# Mutations in an antibody Fv modelled against a DUF2442 protein

The starting design is an antibody Fv, made of VH and VL chains, modelled against a DUF2442 domain-containing protein from Cylindrospermopsis. All structures and binding outcomes here are computed, and none has been checked by experiment.

Target sequence: MIRVFTVVAESDFHLILRFSNDEKRRFDMRPYLDMTVFQPLKNPGFFGLASVNYGTVVWPGEIDIAPETLYELSVRLPG

Starting design: VH: EVQLVQSGAEVKKPGESLKISCKGSGYSLIDSLIGWVRQMPGKGLEWMGIILIEEGVSRYSPSFQGQVTISADKSITTAYLQWSSLKASDTAMYYCARYDEDGGVDYWGQGTLVTVSS VL: DIVMTQTPLSSPVTLGQPASISCRSSQSLSLNEDYTYLSWLQQRPGQPPRLLIYDASNRASGVPDRFSGSGAGTDFTLKISRVEAEDVGVYYCMQSYSPSFTFGGGTKVEIK

Here is the predicted structure of the unmutated complex.
């Protein structure tokens, strides 16, 4: 089961992620920002409060995204 | 009407600790993002970090990560900025501000002047 | 980090004449055509900053209509159509597109 170990929110609504298989990946959140549940993330100050809980990315207000979605739709980075 | 009231001016020596406060009134700031901004004498504005008071969750500018602590007490709608060991280079005006939906800063505290000198 | 470059550094202006302040970002500040994460702040002498313009062109509550913002992408302008004595101060652009917010270096408006 793939899990997220670390997250950093960066510019352009992207997440830098490290997964349980030690891969570093970059995820583009922009395609999802118009979904009702993710509307608060359009505030970059709020988006910047991303953290890891229960093996995935969570924001305040119980906003989360499945670790499989993050893994499958991200681009692998060196390192 | 939203007001951000900051604690009073401080005169400190290098190596001393300090905790300054920003208290919201008139409208609950518990759902709001509160940022801290430094202005060194005669200089521009520098973003230090942000906190969501309700959750106590914060994020720092890379330039200030590890240099200060941002915290909150939601029971009194107050954000804090704290140094464990002040330096002369910490001499500045410090503002708190409320971030709006767009990340703009629509309400500002009056500022807290911190002077660090031997 | 998104670099915000402001010009001029100082803008001495005769009362009643226009002023124009430029801000350039190192990358686009727009999520889409309808939304731009660019604000303008005014800091009068001895006072905290005050929001003037948000979303590149929208005046904040209580801001006189002589202040206008324009621009898109990476190039933004703040205009004061007729400078008044109370407009003296330093003006900053600010980007909030990145969670690491940054300000322009400021433009001092003063009466000559």
């Amino acid at each position: 089961m793939i899990r997220v170990f670390t997250v950093v929110a960066e510019s352009d609504f992207h997440l830098i992620l490290r997964f349980s298989n030690d891969e570093k990946r970059r995820f583009d959140m922009r395609p999802y920002l118009d979904m009702t549940v993710f509307q608060p993330l359009k505030n970059p100050g709020f988006f910047g409060l991303a953290s890891v809980n229960y093996g995935t990315v969570v924001w305040p207000g119980e906003i989360d995204i499945a670790p499989e979605t993050l893994y499958e739709l991200s681009v692998r980075l060196p390192g | 009407e939203v007001q951000l009231v900051q604690s009073g001016a401080e005169v400190k020596k290098p190596g001393e600790s300090l905790k300054i406060s920003c208290k919201g009134s008139g409208y609950s700031l518990i759902d709001s993002l509160i940022g801290w901004v430094r202005q060194m004498p005669g200089k521009g504005l520098e973003w230090m970090g942000i906190i969501l008071i309700e959750e106590g969750v914060s994020r720092y500018s890379p330039s200030f990560q590890g240099q200060v602590t941002i915290s909150a007490d939601k029971s009194i709608t107050t954000a804090y900025l704290q140094w464990s060991s002040l330096k002369a280079s910490d001499t500045a005006m410090y503002y708190c501000a409320r971030y709006d939906e767009d990340g703009g800063v629509d309400y500002w505290g009056q500022g807290t002047l911190v002077t660090v000198s031997s | 980090d998104i670099v915000m470059t402001q010009t001029p550094l100082s803008s001495p202006v005769t009362l009643g004449q226009p002023a124009s302040i430029s801000c350039r970002s190192s990358q686009s500040l727009s999520l889409n055509e309808d939304y731009t994460y660019l604000s303008w702040l005014q800091q009068r002498p001895g006072q905290p900053p005050r929001l003037l313009i948000y979303d590149a062109s929208n005046r904040a509550s209580g801001v006189p209509d002589r202040f206008s913002g324009s621009g898109a992408g990476t190039d933004f302008t703040l205009k004061i159509s007729r400078v008044e004595a109370e407009d003296v101060g330093v003006y900053y652009c600010m980007q909030s597109y990145s969670p690491s917010f940054t300000f322009g270096g400021g433009t001092k408006v003063e009466i000559k």

Numbering runs sequentially along each chain. Binder residues are labelled VH or VL, and all others belong to the target.

The Fv sits over the target's largely helical stretch from Lys42 to Leu49. VH Leu33, VH Ile50 and VL Phe101 gather around Gly45, while the backbones of VH Asp100 and VH Glu101 hydrogen-bond to Asn43. VH Arg59 and VL Tyr37 form hydrogen bonds to the target backbone, and CDR-L3 lies along Glu10 to Phe13. This is the initial working design, and each candidate is built from and compared with the working design of the moment.

## Candidate 1: VH Met50 and Thr58, VL Arg98

Methionine goes in place of VH Ile50, threonine in place of VH Ser58 and arginine in place of VL Ser98. The original residues respectively rest on Gly45, graze Leu49 and touch Ser11.

Predicted affinity falls sharply, and the mutations are dropped. No reliable pose emerges. Longer side chains may crowd the small Gly45 and Ser11, but their effects cannot be separated.

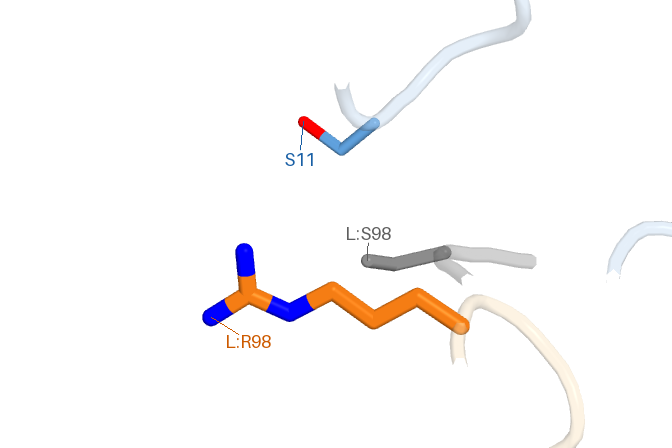
Arginine in place of VL Ser98 near Ser11, with the old side chain gray, the new one orange and the target blue. Dashes in these pictures mark polar contacts in a single prediction; the text counts only contacts that most of the models share.

## Candidate 2: VH Gln50, VL Thr99

This candidate has glutamine in place of VH Ile50, which contacts Gly45, and threonine in place of VL Pro99, which lies against Glu10 and Gly48.

It underperforms badly in silico. VH Gln50 hydrogen-bonds to the Gly45 backbone and VL Thr99 retains Gly48. New packing appears at Phe46 and Asn43, but CDR-H3 loses its backbone hydrogen bonds to Asn43, which may outweigh those gains.

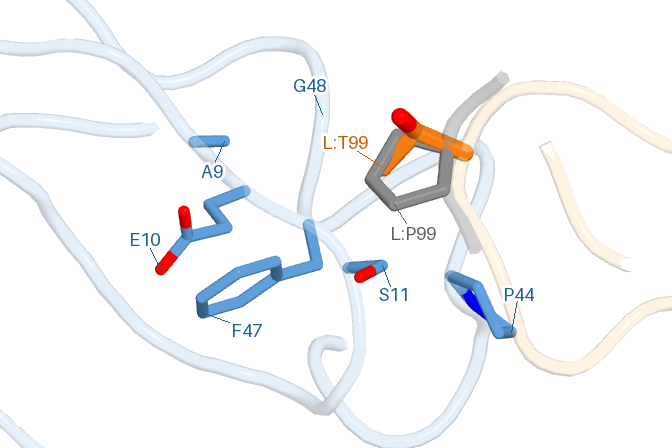
Threonine in place of VL Pro99, with Glu10, Phe47 and Gly48.

## Candidate 3: VL Ile96, Leu97 and Lys99

CDR-L3 takes isoleucine in place of VL Ser96, leucine in place of VL Tyr97 and lysine in place of VL Pro99. The serine brushes Pro44, the tyrosine hydrogen-bonds to Asp12 and leans on Phe13, and the proline meets Glu10 and Gly48.

Predicted binding is greatly reduced, and the Fv cannot be placed with confidence. Changing so much of one short loop may disturb its shape.

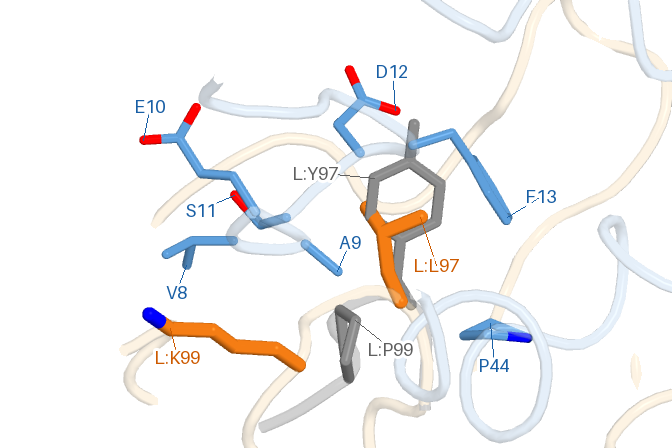
Leucine in place of VL Tyr97 and lysine in place of VL Pro99, beside Val8 to Phe13 and Pro44.

## Candidate 4: VH Leu101, VL Gln98

Leucine stands in place of VH Glu101, whose backbone bonds to Asn43, and glutamine in place of VL Ser98, which touches Ser11.

The pair is predicted to be very harmful. With no dependable pose, contacts cannot explain why, although glutamine might be too long for the space beside Ser11.

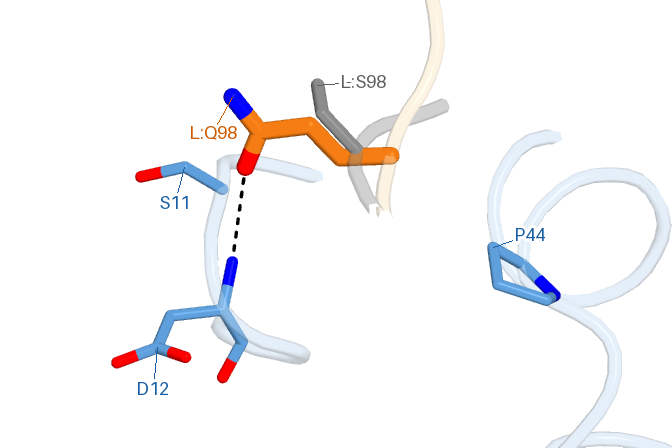
Glutamine in place of VL Ser98, with Ser11, Asp12 and Pro44.

## Candidate 5: VH Ala102, VL Phe37, Gly96 and Phe97

Alanine in place of VH Asp102 and glycine in place of VL Ser96 alter residues that skim Pro44. Phenylalanine goes in place of both VL Tyr37 and VL Tyr97, which hydrogen-bond to the Lys42 backbone and Asp12, respectively.

Predicted affinity is much lower. VL Phe37 packs against Phe13 and Pro44, and VL Phe97 against Ser11 and Asp12, but neither keeps its hydrogen bond. Losing the link to Lys42 may contribute, as may added flexibility from glycine.

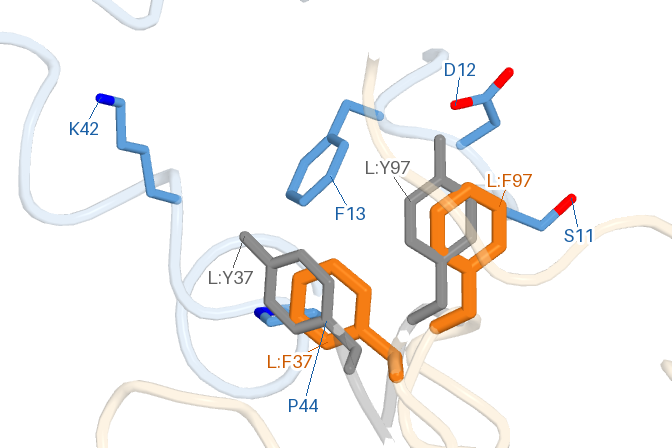
Phenylalanine in place of VL Tyr97 and VL Tyr37, with Asp12, Phe13, Lys42 and Pro44.

## Candidate 6: VH Ala103, VL Pro97

The mutations are alanine in place of VH Gly103, which lightly touches Asn43, and proline in place of VL Tyr97, which covers Asp12 and Phe13.

Predicted affinity falls steeply, leaving no trustworthy pose. Proline seems the likelier cause, because it removes an aromatic ring and constrains the backbone, whereas alanine adds only a methyl group.

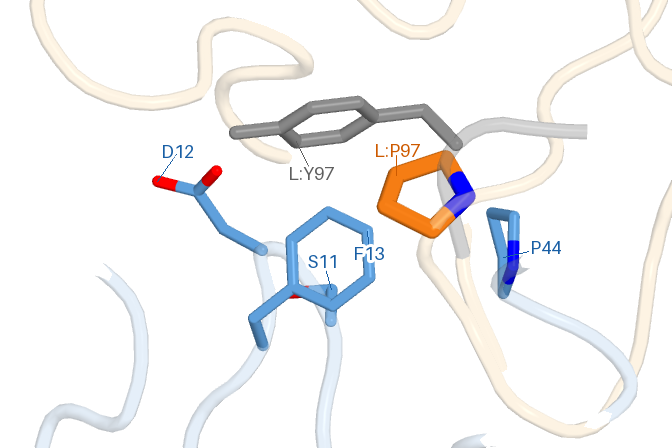
Proline in place of VL Tyr97, with Ser11, Asp12 and Phe13.

## Candidate 7: VH Asn33 and His103

Asparagine is put in place of VH Leu33, which lies on Gly45 and Phe46, and histidine in place of VH Gly103, at the edge of Asn43.

The candidate underperforms by a wide margin in silico, and its placement is uncertain. A polar amide probably suits Phe46 less well than leucine does, and histidine may crowd Asn43.

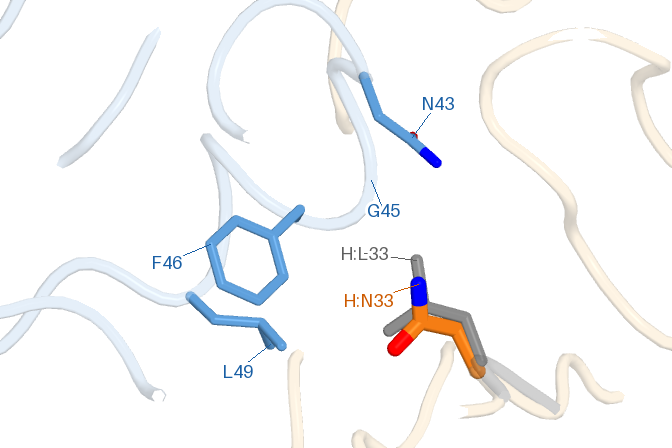
Asparagine in place of VH Leu33, overlaid on the working design's pose near Gly45 and Phe46.

## Candidate 8: VH Ser100 and Asp103, VL Phe37 and Asn99

Serine in place of VH Asp100 and aspartate in place of VH Gly103 change neighbours of Asn43. They come with phenylalanine in place of VL Tyr37, a partner of Lys42 and Pro44, and asparagine in place of VL Pro99, a partner of Glu10 and Gly48.

Predicted binding is severely reduced. No convincing complex forms, so the loss of the tyrosine hydroxyl and of proline's rigidity are only possible causes.

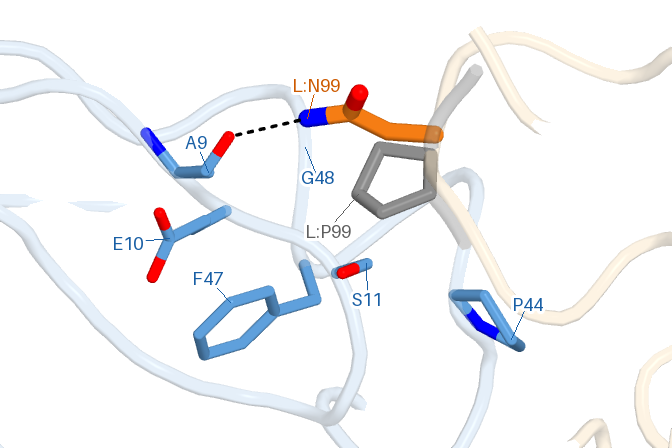
Asparagine in place of VL Pro99, with Ala9, Glu10 and Gly48.

## Candidate 9: VH Ser50 and Met52, VL Tyr31 and Arg99

Serine goes in place of VH Ile50 and methionine in place of VH Leu52, which touch Gly45 and Pro60, respectively. Tyrosine goes in place of VL Leu31, nestled among Phe13, Arg30, Leu33 and Lys42, and arginine in place of VL Pro99, beside Glu10 and Gly48.

Predicted affinity is lower, and the Fv adopts a different pose. VH Ser50 has no stable partner, VH Met52 meets Thr6 and VL Tyr31 meets Tyr54. VL Arg99 touches Val52 and hydrogen-bonds with Phe5 and Asn53. The move suggests that the new side chains together fit the original site poorly.

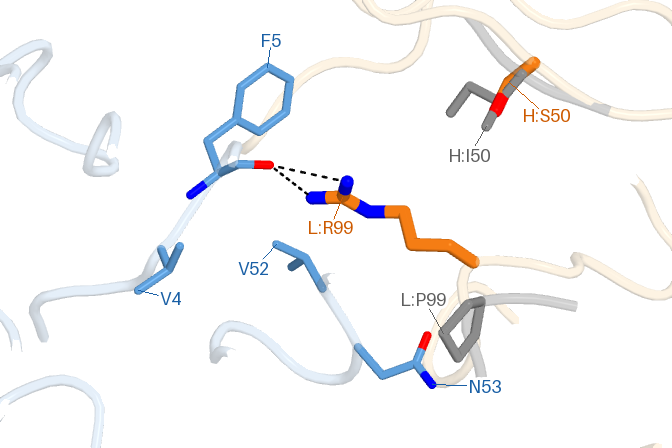
Arginine in place of VL Pro99 and serine in place of VH Ile50, with the old binder overlaid on the new pose near Val4, Phe5, Val52 and Asn53.

## Candidate 10: VH Tyr33, Tyr57 and Tyr59, VL Asn98

Tyrosine appears in place of VH Leu33, VH Val57 and VH Arg59, and asparagine in place of VL Ser98. In that order, the old residues contact Gly45 and Phe46; Leu49; the Ala9 and Gly48 backbones; and Ser11.

The set is predicted to be strongly harmful and yields no credible pose. The rings may be too bulky for this close approach, and arginine's hydrogen bonds are probably lost.

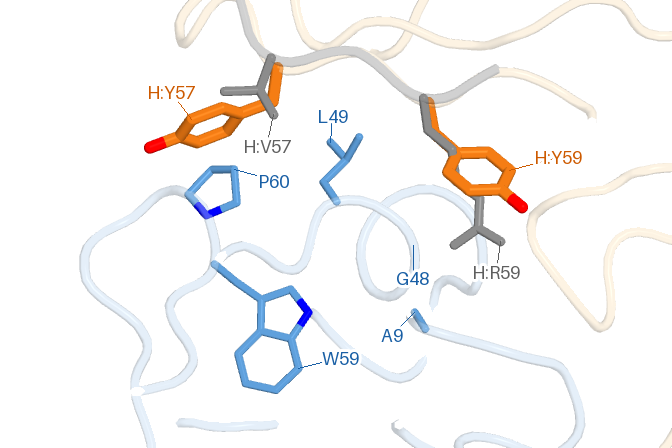
Tyrosine in place of VH Arg59 and VH Val57, overlaid on the working design's pose near Ala9, Gly48, Leu49 and Pro60.

## Candidate 11: VH Asn59, VL Val99

Here asparagine is in place of VH Arg59, which bridges the Ala9 and Gly48 backbones, and valine is in place of VL Pro99, which contacts Glu10 and Gly48.

Predicted affinity falls, so the starting design remains the working design. VH Asn59 bonds only to Gly48, VL Val99 packs only there, and VL Phe101 loses Gly45. The shorter asparagine appears unable to span strand and helix.

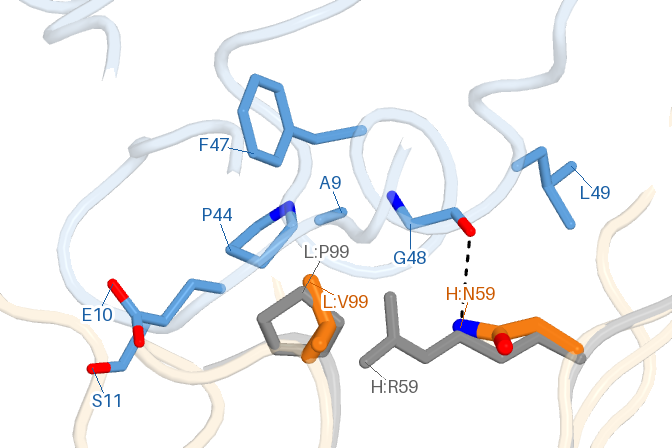
Valine in place of VL Pro99 and asparagine in place of VH Arg59, with Ala9, Glu10 and Gly48.

## Candidate 12: VH Tyr52 and Met99, VL Asp35 and Phe97

Tyrosine goes in place of VH Leu52, which touches Pro60, and phenylalanine in place of VL Tyr97, which engages Asp12 and Phe13. Methionine in place of VH Tyr99 and aspartate in place of VL Tyr35 change residues with no lasting target contact.

Predicted affinity rises, and this becomes the working design. VH Tyr52 spans Phe46 and Pro60, VH Met99 reaches Asn43, and VL Asp35 forms a salt bridge with Lys42. VL Phe101 also gains Pro44. VL Phe97 rests on Asp12 without a hydrogen bond, and VH Glu101 loses its bond to Asn43. Broader packing and charge pairing plausibly outweigh these losses, though no single mutation can be credited.

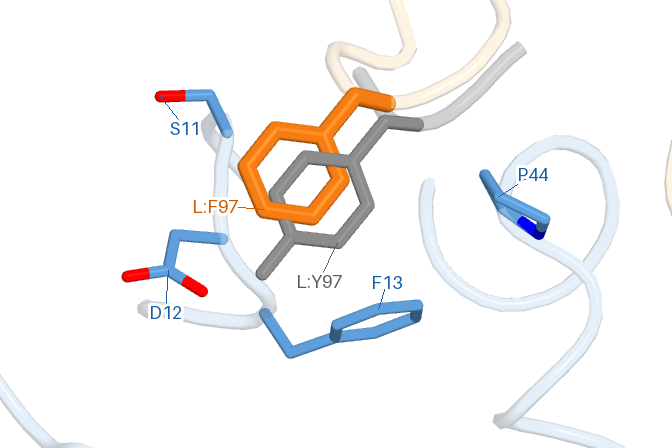
Phenylalanine in place of VL Tyr97, with Ser11, Asp12 and Phe13.

## Candidate 13: VH Gln101, VL Glu37, Gln98 and Met99

Glutamine stands in place of both VH Glu101, which now grazes Asn43, and VL Ser98, next to Ser11. Glutamate is in place of VL Tyr37, which contacts Phe13, Lys42 and Pro44, and methionine in place of VL Pro99, which contacts Ala9, Glu10 and Gly48.

Predicted affinity is far lower, with no reliable pose. A charge against nonpolar Phe13 and Pro44 could be costly, as could longer side chains in CDR-L3.

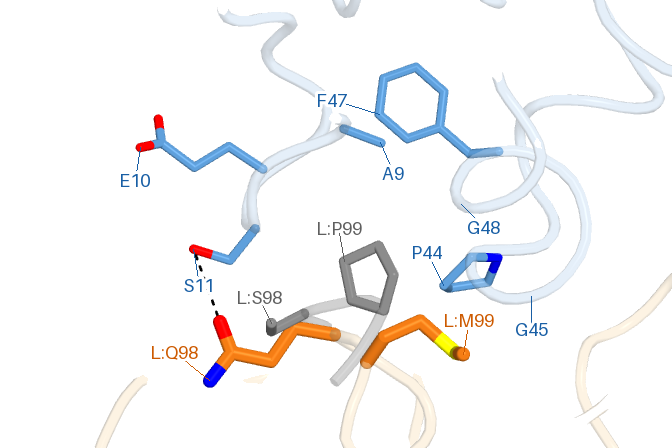
Methionine in place of VL Pro99 and glutamine in place of VL Ser98, with Ala9, Glu10, Ser11 and Gly48.

## Candidate 14: VH Phe33, Glu59 and Phe103, VL His35

Phenylalanine goes in place of both VH Leu33, on Gly45 and Phe46, and VH Gly103, near Asn43. Glutamate goes in place of VH Arg59, bonded to Ala9 and Gly48, and histidine in place of VL Asp35, paired with Lys42.

The candidate heavily underperforms in silico, and its contacts are unresolved. Glutamate cannot donate arginine's hydrogen bonds and histidine lacks aspartate's negative charge, so both polar anchors are probably weakened.

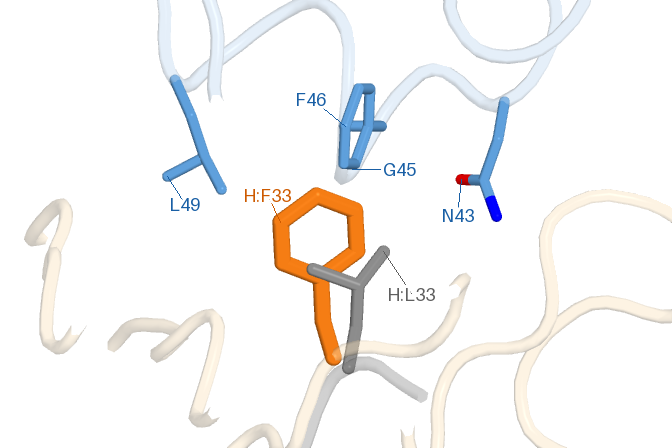
Phenylalanine in place of VH Leu33, overlaid on the working design's pose near Gly45 and Phe46.

## Candidate 15: VH Asn31, Gly54 and Ala103

This candidate carries asparagine in place of VH Asp31, glycine in place of VH Glu54 and alanine in place of VH Gly103. Neither acidic residue has a regular target partner, and the old glycine brushes Asn43.

Predicted binding is improved, and all three mutations are carried forward. VH Ala103 lightly touches Asn43 and Pro44, while the other two remain unengaged, so contacts explain little of the gain. Alanine's presence here supports proline as the main problem in candidate 6.

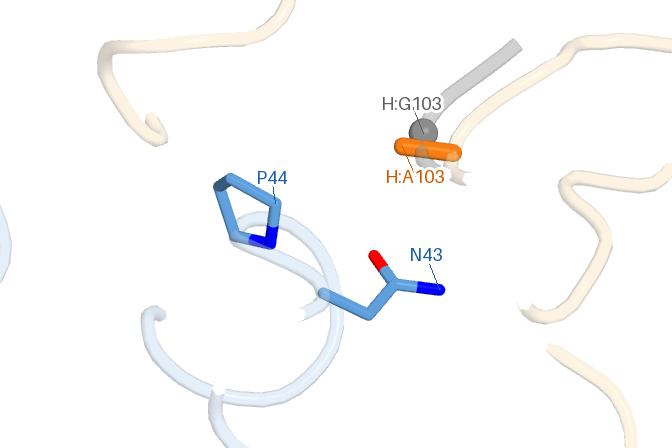
Alanine in place of VH Gly103, with Asn43 and Pro44.

## Candidate 16: VH Val99 and Ser102, VL Glu35

Valine is put in place of VH Met99, which lies against Asn43, and serine in place of VH Asp102, which has no persistent contact. Glutamate is in place of VL Asp35, the partner of Lys42.

Predicted binding is reduced, and the working design stands. VL Glu35 keeps the salt bridge, VH Ser102 stays unengaged and VH Val99 scarcely reaches Asn43. VH Arg59 trades its Ala9 bond for one to Ala50, VH Ile50 gains Gly45, and VL Phe101 loses Pro44. Thinner packing at Asn43 or this rearrangement may be responsible.

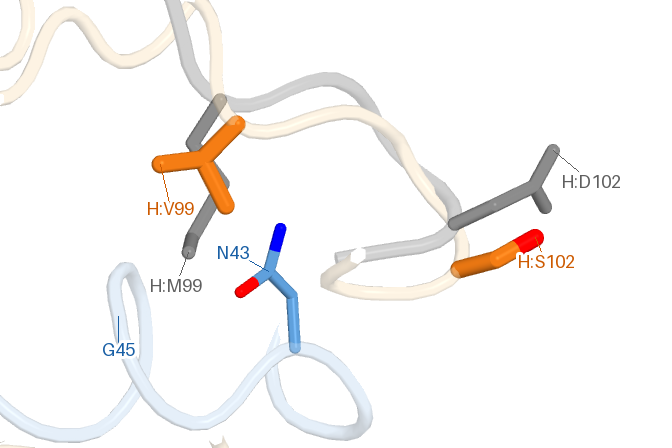
Valine in place of VH Met99 and serine in place of VH Asp102, with Asn43 and Gly45.

## Candidate 17: VH Pro33 and Lys59, VL Phe37 and Ala99

Proline goes in place of VH Leu33, on Gly45 and Phe46, and phenylalanine in place of VL Tyr37, bonded to the Lys42 backbone. Lysine in place of VH Arg59 and alanine in place of VL Pro99 alter partners of Ala9 and Gly48.

Together they are predicted to be highly harmful, and no pose is well supported. Proline may distort CDR-H1, while the other changes may weaken packing and hydrogen bonding.

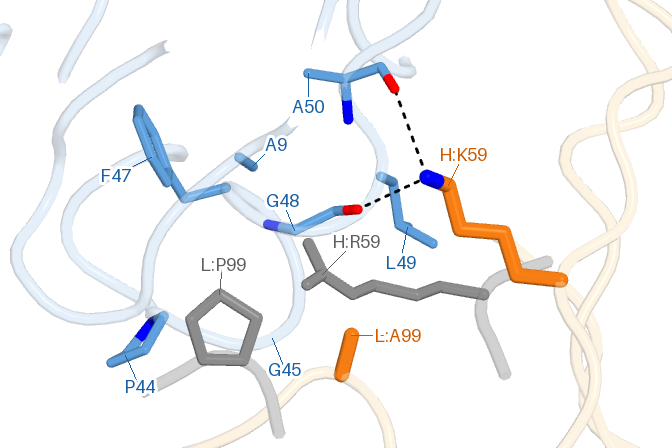
Alanine in place of VL Pro99 and lysine in place of VH Arg59, with Ala9, Gly48 and Leu49.

## Candidate 18: VH Ala104, VL Asp30

The mutations are alanine in place of VH Gly104 and aspartate in place of VL Ser30. Neither old residue consistently touches the target.

The candidate outperforms the working design in silico and replaces it. The new residues also lack steady contacts, but VH Ala103 now settles against Asn43. An indirect effect is plausible, perhaps a stiffer CDR-H3, though the two mutations are not tested separately.

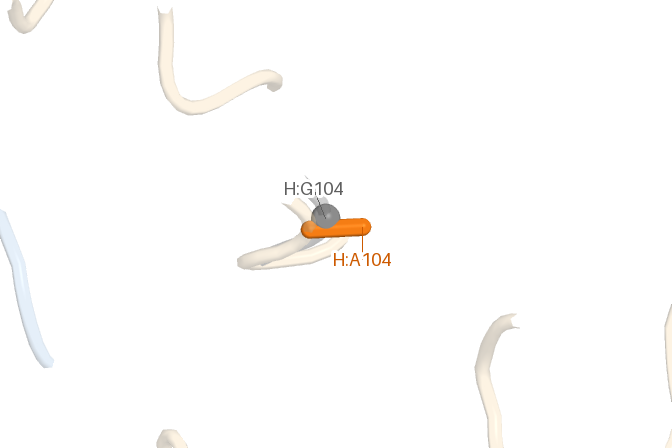
Alanine in place of VH Gly104, with no target residue near enough to be drawn.

## The final design

Candidate 18 is the best design overall, combining the mutations of candidates 12, 15 and 18. Its predicted affinity is far higher than that of the starting design, and its interface is modelled with confidence.

Final design: VH: EVQLVQSGAEVKKPGESLKISCKGSGYSLINSLIGWVRQMPGKGLEWMGIIYIGEGVSRYSPSFQGQVTISADKSITTAYLQWSSLKASDTAMYYCARMDEDAAVDYWGQGTLVTVSS VL: DIVMTQTPLSSPVTLGQPASISCRSSQSLDLNEDDTYLSWLQQRPGQPPRLLIYDASNRASGVPDRFSGSGAGTDFTLKISRVEAEDVGVYYCMQSFSPSFTFGGGTKVEIK

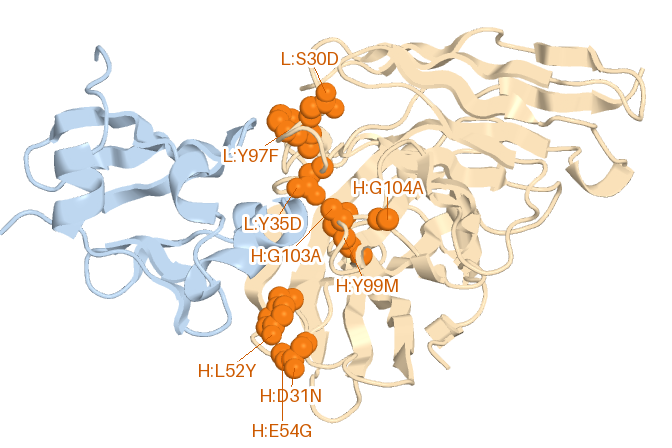
The final complex, with the target pale blue, the binder pale orange and side chains that differ from the start as orange spheres.

## What the predictions favor

The predictions favor close, nonpolar cover for the target's Pro44 to Leu49. VH Leu33, VH Val57, VL Pro99 and VL Phe101 supply it, and the ring of VH Tyr52 extends it from Phe46 to Pro60. Around Phe13, they favor leucine at VL 31 and aromatic rings at VL 37 and VL 97, where the latter can do without a hydroxyl.

The favored polar anchors are the long hydrogen-bond donor VH Arg59 across Ala9 and Gly48, VL Tyr37 at the Lys42 backbone, and an acidic residue at VL 35 for that lysine's charge. Asn43 is held by the VH Asp100 backbone and the small VH Ala103. VH Glu55 and VL Gln27 add hydrogen bonds to Gly61 and Ser11, respectively.

The predictions disfavor combinations that replace VH Leu33, VH Ile50, VH Arg59, VL Tyr37 or VL Pro99, enlarge VL Ser98, or put anything larger than alanine at VH 103. Because every candidate changes several residues, these preferences are inferences. Predicted gains come from keeping that core and adjusting the positions around it.